The target is proteasome assembly chaperone 3 from Euthyneura.

Target sequence: MAAPSDSSSRRSIVPYKQAADEVLGHHTEVVVNKFEDHLFVIVTQYMKIGTVVEVRRELISDEVQGDIPEFSTKVLLGKDEPITHVVAKKIVTEINPPIPVILTLALKDTSLETAEAVIRLIKLCL

Starting antibody Fv, numbered sequentially along each chain: VH: EVQLVESGGGLVQPGGSLRLSCAASGFRIRYYDMHWVRQAPGKGLEWVASISANWDNTYYADSVKGRFTISADTSKNTAYLQMNSLRAEDTAVYYCARLYPDETNLSIYFDYWGQGTLVTVSS VL: DIQMTQSPSSLSASVGDRVTITCRASQSNVYGLAWYQQKPGKAPKLLIYSASNLQSGVPSRFSGSRSGTDFTLTISSLQPEDFATYYCQQSYSYLFTFGQGTKVEIK

Computed backbone of the complex, before any changes:
Amino acid sequence: MAAPSDSSSRRSIVPYKQAADEVLGHHTEVVVNKFEDHLFVIVTQYMKIGTVVEVRRELISDEVQGDIPEFSTKVLLGKDEPITHVVAKKIVTEINPPIPVILTLALKDTSLETAEAVIRLIKLCL
Amino acid sequence: EVQLVESGGGLVQPGGSLRLSCAASGFRIRYYDMHWVRQAPGKGLEWVASISANWDNTYYADSVKGRFTISADTSKNTAYLQMNSLRAEDTAVYYCARLYPDETNLSIYFDYWGQGTLVTVSS
Amino acid sequence: DIQMTQSPSSLSASVGDRVTITCRASQSNVYGLAWYQQKPGKAPKLLIYSASNLQSGVPSRFSGSRSGTDFTLTISSLQPEDFATYYCQQSYSYLFTFGQGTKVEIK
Repeated sequence: MAAPSDSSSRRSIVPYKQAADEVLGHHTEVVVNKFEDHLFVIVTQYMKIGTVVEVRRELISDEVQGDIPEFSTKVLLGKDEPITHVVAKKIVTEINPPIPVILTLALKDTSLETAEAVIRLIKLCL
Repeated sequence: EVQLVESGGGLVQPGGSLRLSCAASGFRIRYYDMHWVRQAPGKGLEWVASISANWDNTYYADSVKGRFTISADTSKNTAYLQMNSLRAEDTAVYYCARLYPDETNLSIYFDYWGQGTLVTVSS
Repeated sequence: DIQMTQSPSSLSASVGDRVTITCRASQSNVYGLAWYQQKPGKAPKLLIYSASNLQSGVPSRFSGSRSGTDFTLTISSLQPEDFATYYCQQSYSYLFTFGQGTKVEIK
């Protein structure tokens, strides 16, 4: 596994880090930009942005339990497919950020191994 | 317990309209993608339409696009399929199904189905 | 479109027989596959999800496996209640695709 490659984060208005690895034979890159009001996370195996998903923690009303915090997902750009929401929600749940996430996904596969590797790369950039 | 109950099927002439309902109990439909899947007599299963959780998006098979509209009503916990400009090839049993988003296995599948409602389009 | 080629289209078997049904995906990027059982006049019922996971309440004689683009449903010892039609279903895109079905009949 290749060591993550990142540019050092200085305290600025737009700090970022990046990491990369080979995942199931595919070059995989992650970039995390931290903004005051959201995280911008790029995940790509195509060297392209891909599908843009907004993920927010929201209170979900339930008849039995009342308001429950849960992540909600919305595709802002690109193909809106059910698997996209599942993958986005898994990634963001595992990193558990305190602010909303704009997540871009350009993956060749949605396997568990790929998702786990992506999560590890994102965590290196937090 | 999770249940899905379809209604609204019947006999209609070509070019006519019907509205199918899928009443859900045991869960809140706003949190799940809801789907319609049909089965023509003696044939296999064909996906027809879906509405995403929170109603943000709707999707349709090419064979029904422009003629069918899927919708949902949170207060009634019910999904609907409005079928317009019906054709003989739309004759089928229509099932409503809940899509389960399995985050653990990164997979999606229909974990609950209704009993189906028959739509017959005949002159 | 991802196409699922299911085989055989029908088979005749006796109680106690081992039965194998195959679905082949047209693309190698199919990640999840579900198997459903449908009895005449009834809705489909989920048996297997994610290629090999057994749904709660489904007898252990049912199993699923994957090898590349080939997915297999196996019934280790066929029972009278297993005579039904079986469907595979892929979930890669919003265009959900079912296999054509395999009817399992007595004899």

Every structure and binding outcome here is predicted by computation, not measured.

## Step 1: VH Ser107→Gly

VH Ser107, in CDR-H3, makes no steady contact with the target. Does changing it to Gly hurt binding?

Result: Yes, predicted binding suffers badly, and the complex cannot be modelled with confidence. No lost contact explains this, though glycine's flexibility may unsettle the loop. The starting sequence remains the working design.

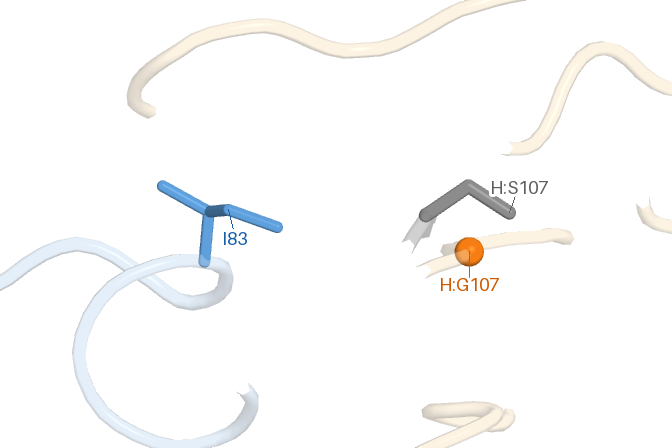
VH Ser107→Gly near target Ile83, with the old side chain in gray, the new one in orange and the target in blue. These views use one predicted model apiece and draw its polar contacts as dashes; the text follows the consensus of the predictions, so the two can differ.

## Step 2: VH Asn57→Pro and Ile108→Tyr

VH Asn57, in CDR-H2, touches and hydrogen-bonds to target Asp80, while VH Ile108, in CDR-H3, rests against target Pro82. Would Pro57 and Tyr108 be worth keeping?

Result: No, predicted binding declines sharply, and no reliable pose emerges. Proline cannot donate the hydrogen bond, and tyrosine may crowd Pro82. Either could be responsible, and both are dropped.

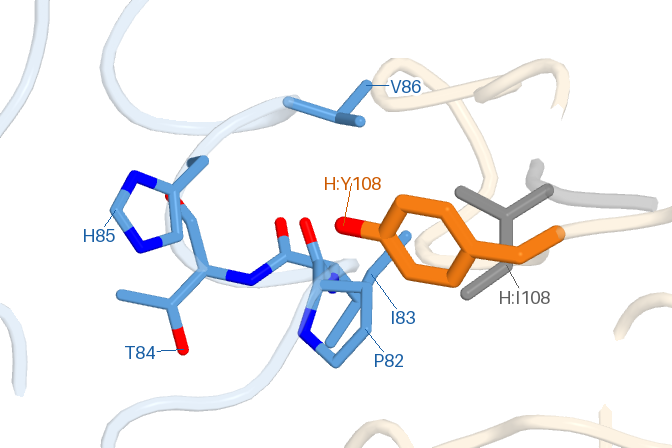
VH Ile108→Tyr overlaid on the earlier pose, beside target residues Pro82 through Val86.

## Step 3: VH Ile108→Lys

This time the Ile108 contact with target Pro82 is changed alone. Does Lys reduce affinity?

Result: Yes, predicted affinity falls steeply, and the binder's placement becomes uncertain. Pro82 offers a nonpolar helix surface, where burying a charge is probably costly. Ile108 stays.

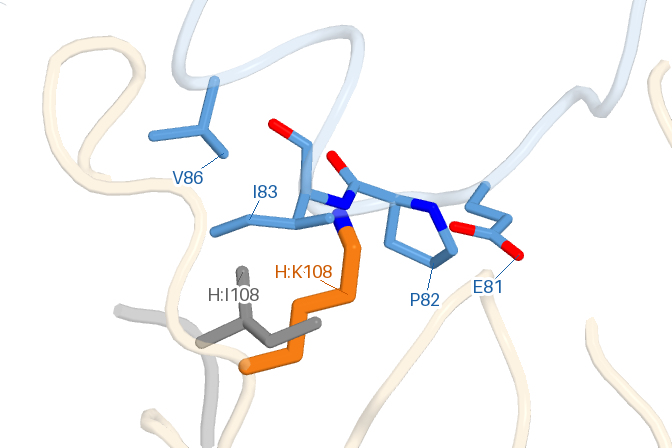
VH Ile108→Lys overlaid on the earlier pose, near target Glu81, Pro82, Ile83 and Val86.

## Step 4: VH Tyr31→Ile and Ser107→Asn

VH Tyr31, in CDR-H1, lies against target Ile60 and hydrogen-bonds to the backbone of target Ser61. VH Ser107 has no regular partner. Would Ile31 and Asn107 tighten or loosen the grip?

Result: Loosen it greatly, by prediction, with no dependable pose. Isoleucine lacks tyrosine's ring and hydroxyl, but position 107 has already proved sensitive, so the cause is unresolved. Neither mutation is kept.

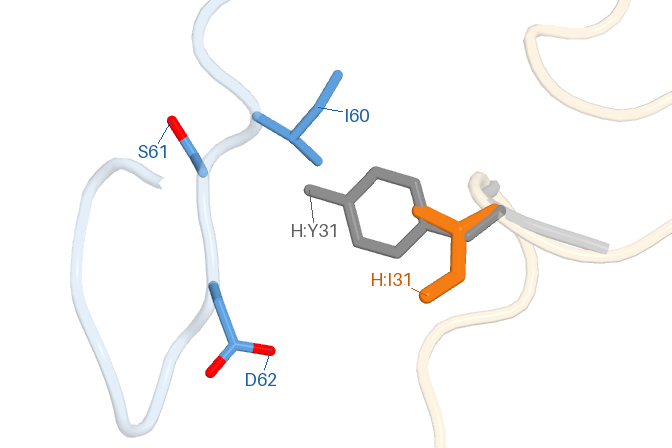
VH Tyr31→Ile overlaid on the earlier pose, near target Ile60, Ser61 and Asp62.

## Step 5: VH Pro101→Trp

VH Pro101, in CDR-H3, only grazes target Val86. Is Trp worth having here?

Result: Probably not; binding is predicted to fall, and the modelled complex is unreliable. The double ring may be too bulky for the space beside the target helix. The mutation is dropped.

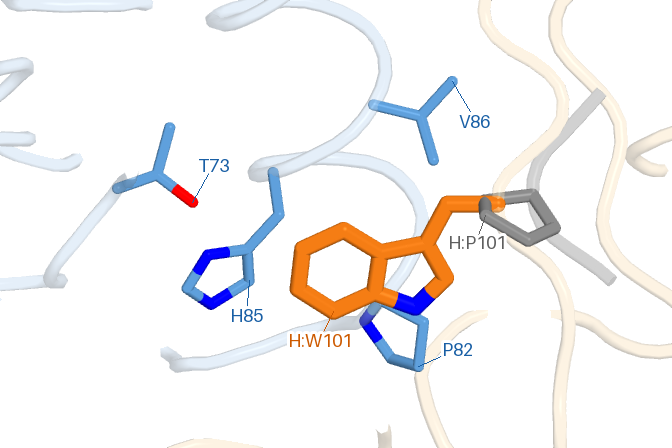
VH Pro101→Trp with target Thr73, Pro82, His85 and Val86.

## Step 6: VH Arg28→Asn

VH Arg28, in CDR-H1, lies against target Glu63 and forms a salt bridge with it. Does Asn hurt binding?

Result: No, predicted binding is essentially unchanged. Asn28 hydrogen-bonds to target Asp62 instead, and VL Tyr94 settles against target Pro82. These gains may offset the salt bridge, or the bridge may contribute little. The working design keeps Arg28.

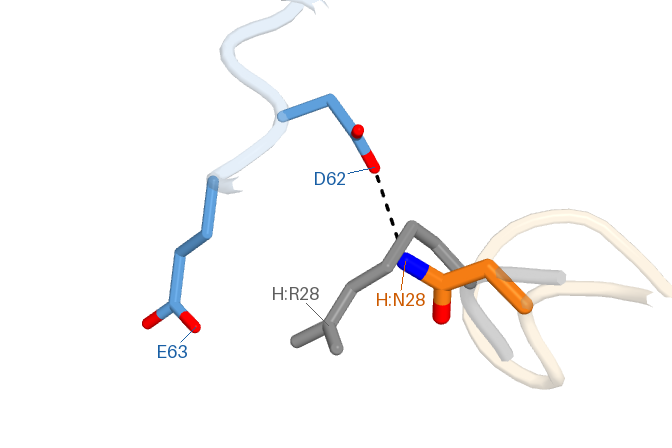
VH Arg28→Asn with target Asp62 and Glu63.

## Step 7: VH Leu106→Ile

VH Leu106, in CDR-H3, nestles among target Val86, Val87, Lys90 and Leu112, all on helices. Would Ile be worth keeping?

Result: No, predicted binding declines severely, leaving no trustworthy pose. Isoleucine is just as hydrophobic but branches closer to the backbone, which may spoil the fit or strain the loop. Leu106 stays.

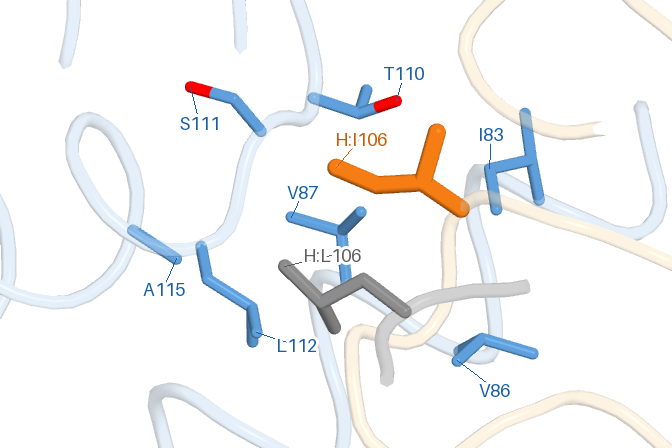
VH Leu106→Ile overlaid on the earlier pose, near target Val86, Val87, Leu112 and Ala115.

## Step 8: VH Leu99→Ile

VH Leu99, in CDR-H3, presses against target Pro82. Does Ile reduce affinity here?

Result: Yes, predicted affinity drops sharply, and the binding mode is unclear. Again shape seems to matter, since the earlier branch may keep the side chain from reaching Pro82. Leu99 stays.

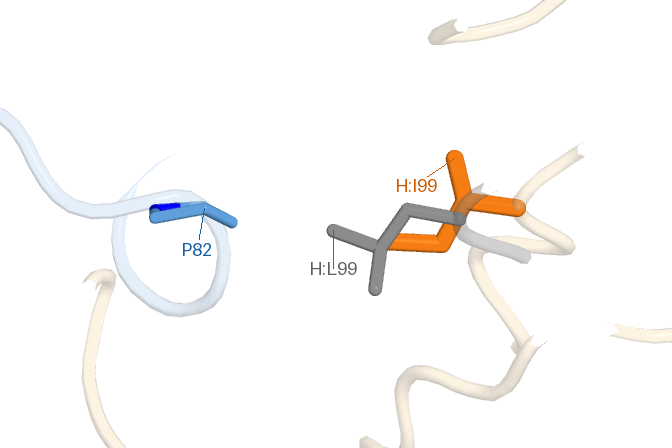
VH Leu99→Ile with target Pro82.

## Step 9: VL Tyr94→Phe

VL Tyr94, in CDR-L3, brushes target Glu81 and Pro82. Would Phe tighten or loosen the grip?

Result: Neither, the prediction suggests. Phe94 lies against Pro82, a natural partner for an aromatic ring, but brings no clear gain. The hydroxyl appears dispensable, and the working design is unchanged.

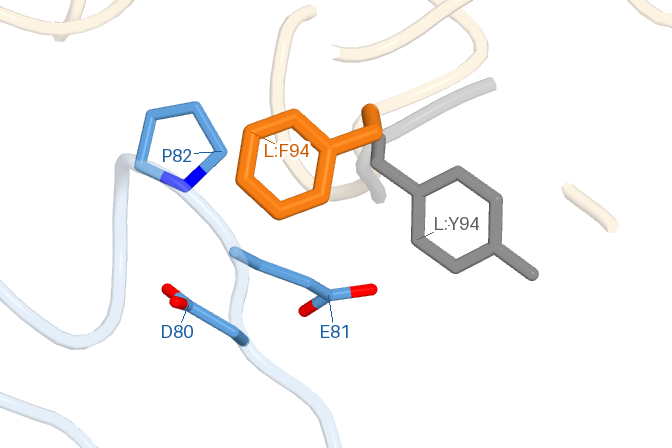
VL Tyr94→Phe with target Asp80, Glu81 and Pro82.

## Step 10: VH Leu106→Trp

We return to VH Leu106, amid target Val86, Val87, Lys90 and Leu112. Is Trp worth having there?

Result: Probably not; binding is predicted to fall a long way, and no convincing pose is found. A broad, rigid ring likely cannot fit between these helices. The mutation is dropped.

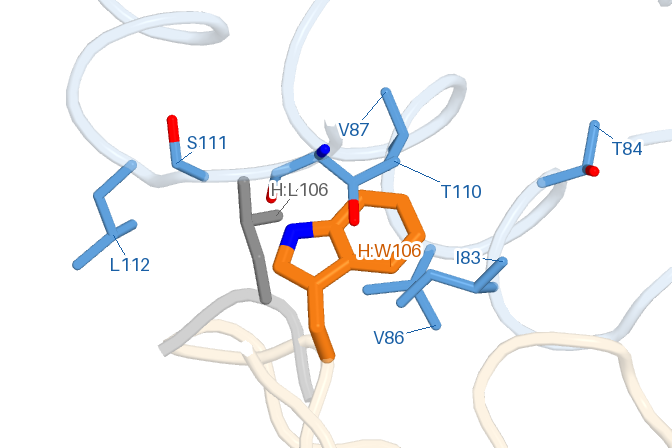
VH Leu106→Trp overlaid on the earlier pose, near target Ile83, Val86, Val87 and Leu112.

## Step 11: VL Tyr31→Gln

VL Tyr31, in CDR-L1, skims target Asp109, Thr110 and Ser111. Does Gln hurt binding?

Result: No, predicted binding stays about level. Gln31 sits against the polar loop residues Thr110 and Ser111, while VH Leu99 loses its contact with target Pro82. The two effects may cancel, and VL Tyr31 is retained.

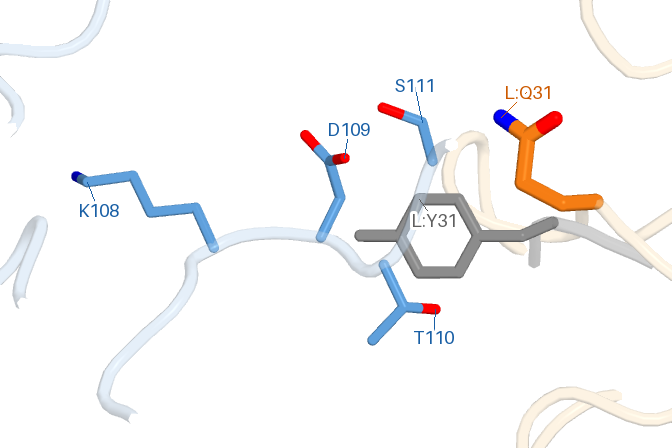
VL Tyr31→Gln with target Lys108, Asp109, Thr110 and Ser111.

## Step 12: VH Thr104→Tyr

VH Thr104, in CDR-H3, makes only glancing contact with target Lys90 and Leu112. Would Tyr be worth keeping?

Result: No, predicted binding declines steeply, and the binder cannot be placed reliably. A light contact need not mean spare room, and the ring may collide with the helix. Thr104 stays.

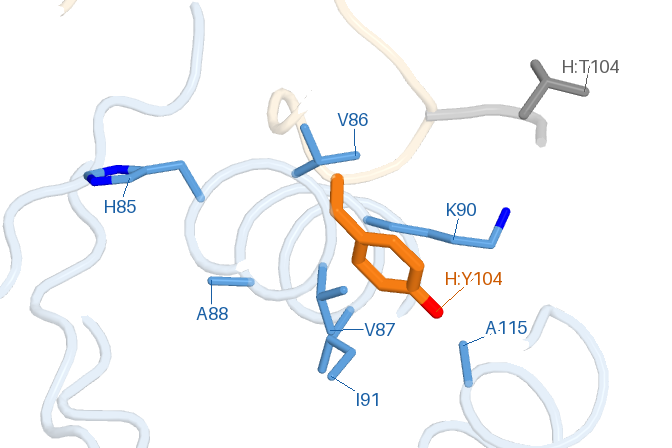
VH Thr104→Tyr overlaid on the earlier pose, near target Val87, Lys90, Ile91 and Ala115.

## Step 13: VH Asn105→Thr and Ile108→Arg

In CDR-H3, Asn105 just reaches target Leu112, and Ile108 rests on target Pro82. Do Thr105 and Arg108 reduce affinity?

Result: Yes, predicted affinity decreases greatly, with no credible pose. Arginine, like lysine earlier, may bring a charge onto a nonpolar surface, but Thr105 could also contribute. Both are dropped.

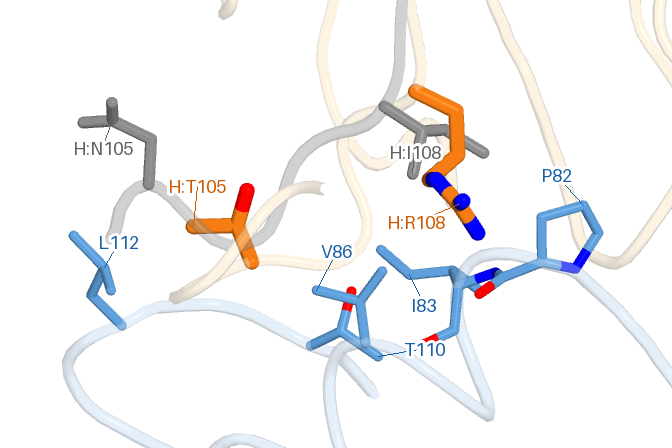
VH Ile108→Arg and Asn105→Thr overlaid on the earlier pose, near target Pro82, Ile83, Val86, Thr110 and Leu112.

## Step 14: VH Pro101→Leu

VH Pro101 still has only its faint contact with target Val86. Would Leu tighten or loosen the grip?

Result: Tighten it, according to the prediction. Leu101 makes a firm hydrophobic contact with Val86. It probably fills a gap that proline leaves open and tryptophan overfills. This variant becomes the working design.

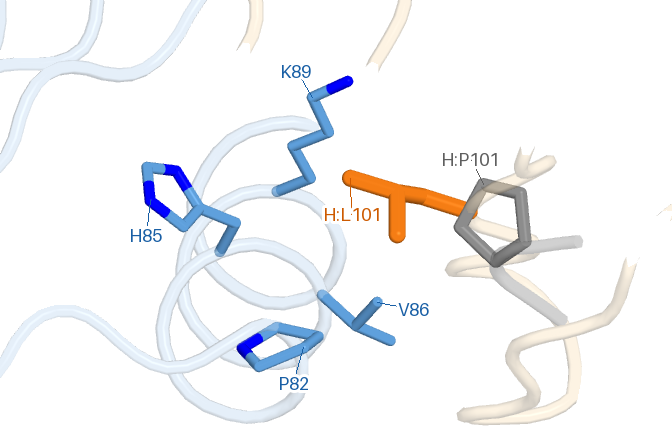
VH Pro101→Leu with target Pro82, His85, Val86 and Lys89.

## Step 15: VH Tyr31→Trp and Leu106→Met

In the working design, VH Tyr31 lies against target Ile60, and VH Leu106 contacts target Val86, Val87, Lys90 and Leu112. Are Trp31 and Met106 worth having?

Result: Probably, yes; a gain in binding is predicted. Trp31 lies against target Glu58, Ile68 and Pro69, loop residues that may suit its broad ring. Met106 keeps leucine's partners and adds target Ala115, while VH Leu101 now also meets target Pro82.

Methionine's flexible, unbranched chain may reach where isoleucine and tryptophan fit poorly. Neither mutation is tested alone, so the credit cannot be divided. Both join the working design.

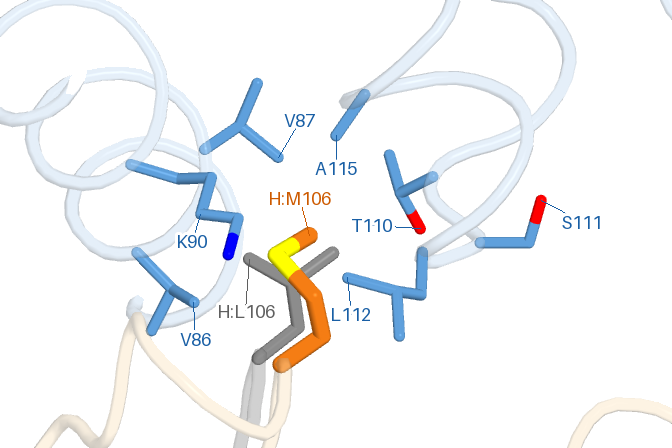
VH Leu106→Met with target Val86, Val87, Lys90, Leu112 and Ala115.

## Step 16: VL Ser91→Leu

VL Ser91, in CDR-L3, has no consistent contact with the target. Does Leu hurt binding?

Result: No, it is predicted to help. Leu91 reaches target Pro82, probably covering nonpolar surface that serine cannot. VH Leu101 gives up its Pro82 contact, and the backbone of VH Thr104 gains a hydrogen bond to target Lys90. The mutation joins the working design.

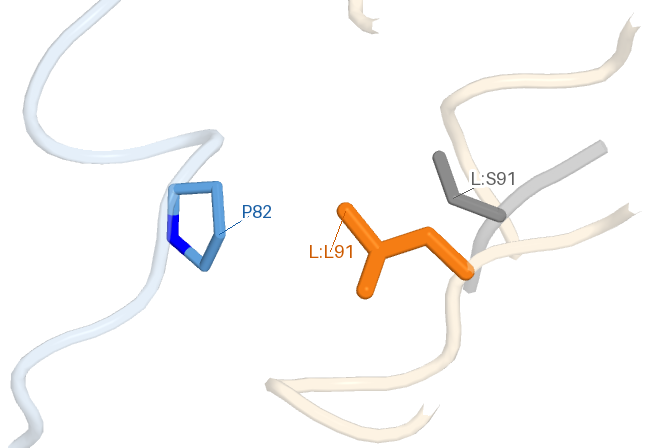
VL Ser91→Leu with target Pro82.

## The final design

The best design carries VH Tyr31→Trp, Pro101→Leu and Leu106→Met, plus VL Ser91→Leu. It is predicted to bind far better than the start, with a confidently modelled interface.

Final sequence: VH: EVQLVESGGGLVQPGGSLRLSCAASGFRIRWYDMHWVRQAPGKGLEWVASISANWDNTYYADSVKGRFTISADTSKNTAYLQMNSLRAEDTAVYYCARLYLDETNMSIYFDYWGQGTLVTVSS VL: DIQMTQSPSSLSASVGDRVTITCRASQSNVYGLAWYQQKPGKAPKLLIYSASNLQSGVPSRFSGSRSGTDFTLTISSLQPEDFATYYCQQLYSYLFTFGQGTKVEIK

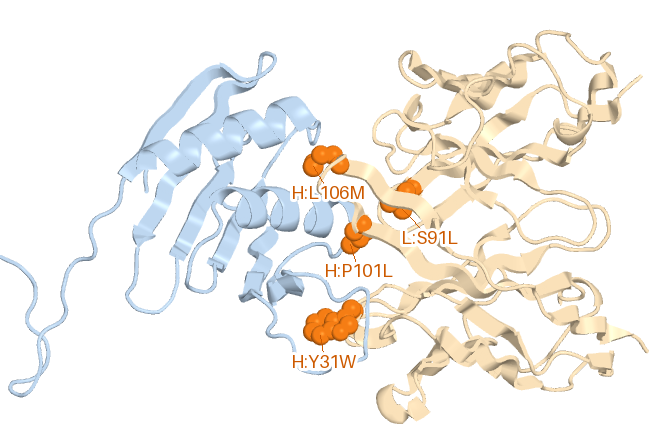
The final complex, with the target in pale blue, the binder in pale orange and the mutated side chains as orange spheres.

## What this target wants

The predictions favor closely fitted aliphatic side chains along the target helix from Pro82 to Lys90. VH Leu99, VH Ile108 and VL Leu91 surround Pro82, and VH Leu101 covers His85 and Val86. VH Met106 spans Val86, Val87, Lys90, Leu112 and Ala115, a site that appears to need a flexible hydrophobic chain. Away from the helices, VH Trp31 lays a large ring against target Glu58, Ile68, Pro69 and Ser72.

Polar groups complete the modelled interface. VH Asn57 and Tyr59 hydrogen-bond to target Asp80, and VL Ser93 to target Glu81. Target Asp67 forms a salt bridge with VH Arg98 and a backbone hydrogen bond with VH Tyr32. The mutations tried at VH 28, VL 31 and VL 94 make little predicted difference.

The predictions argue against large rings at VH 101, 104 and 106, isoleucine at VH 99 and 106, and positive charge at VH 108. They also favor leaving VH Ser107 alone, even though it has no steady contact with the target.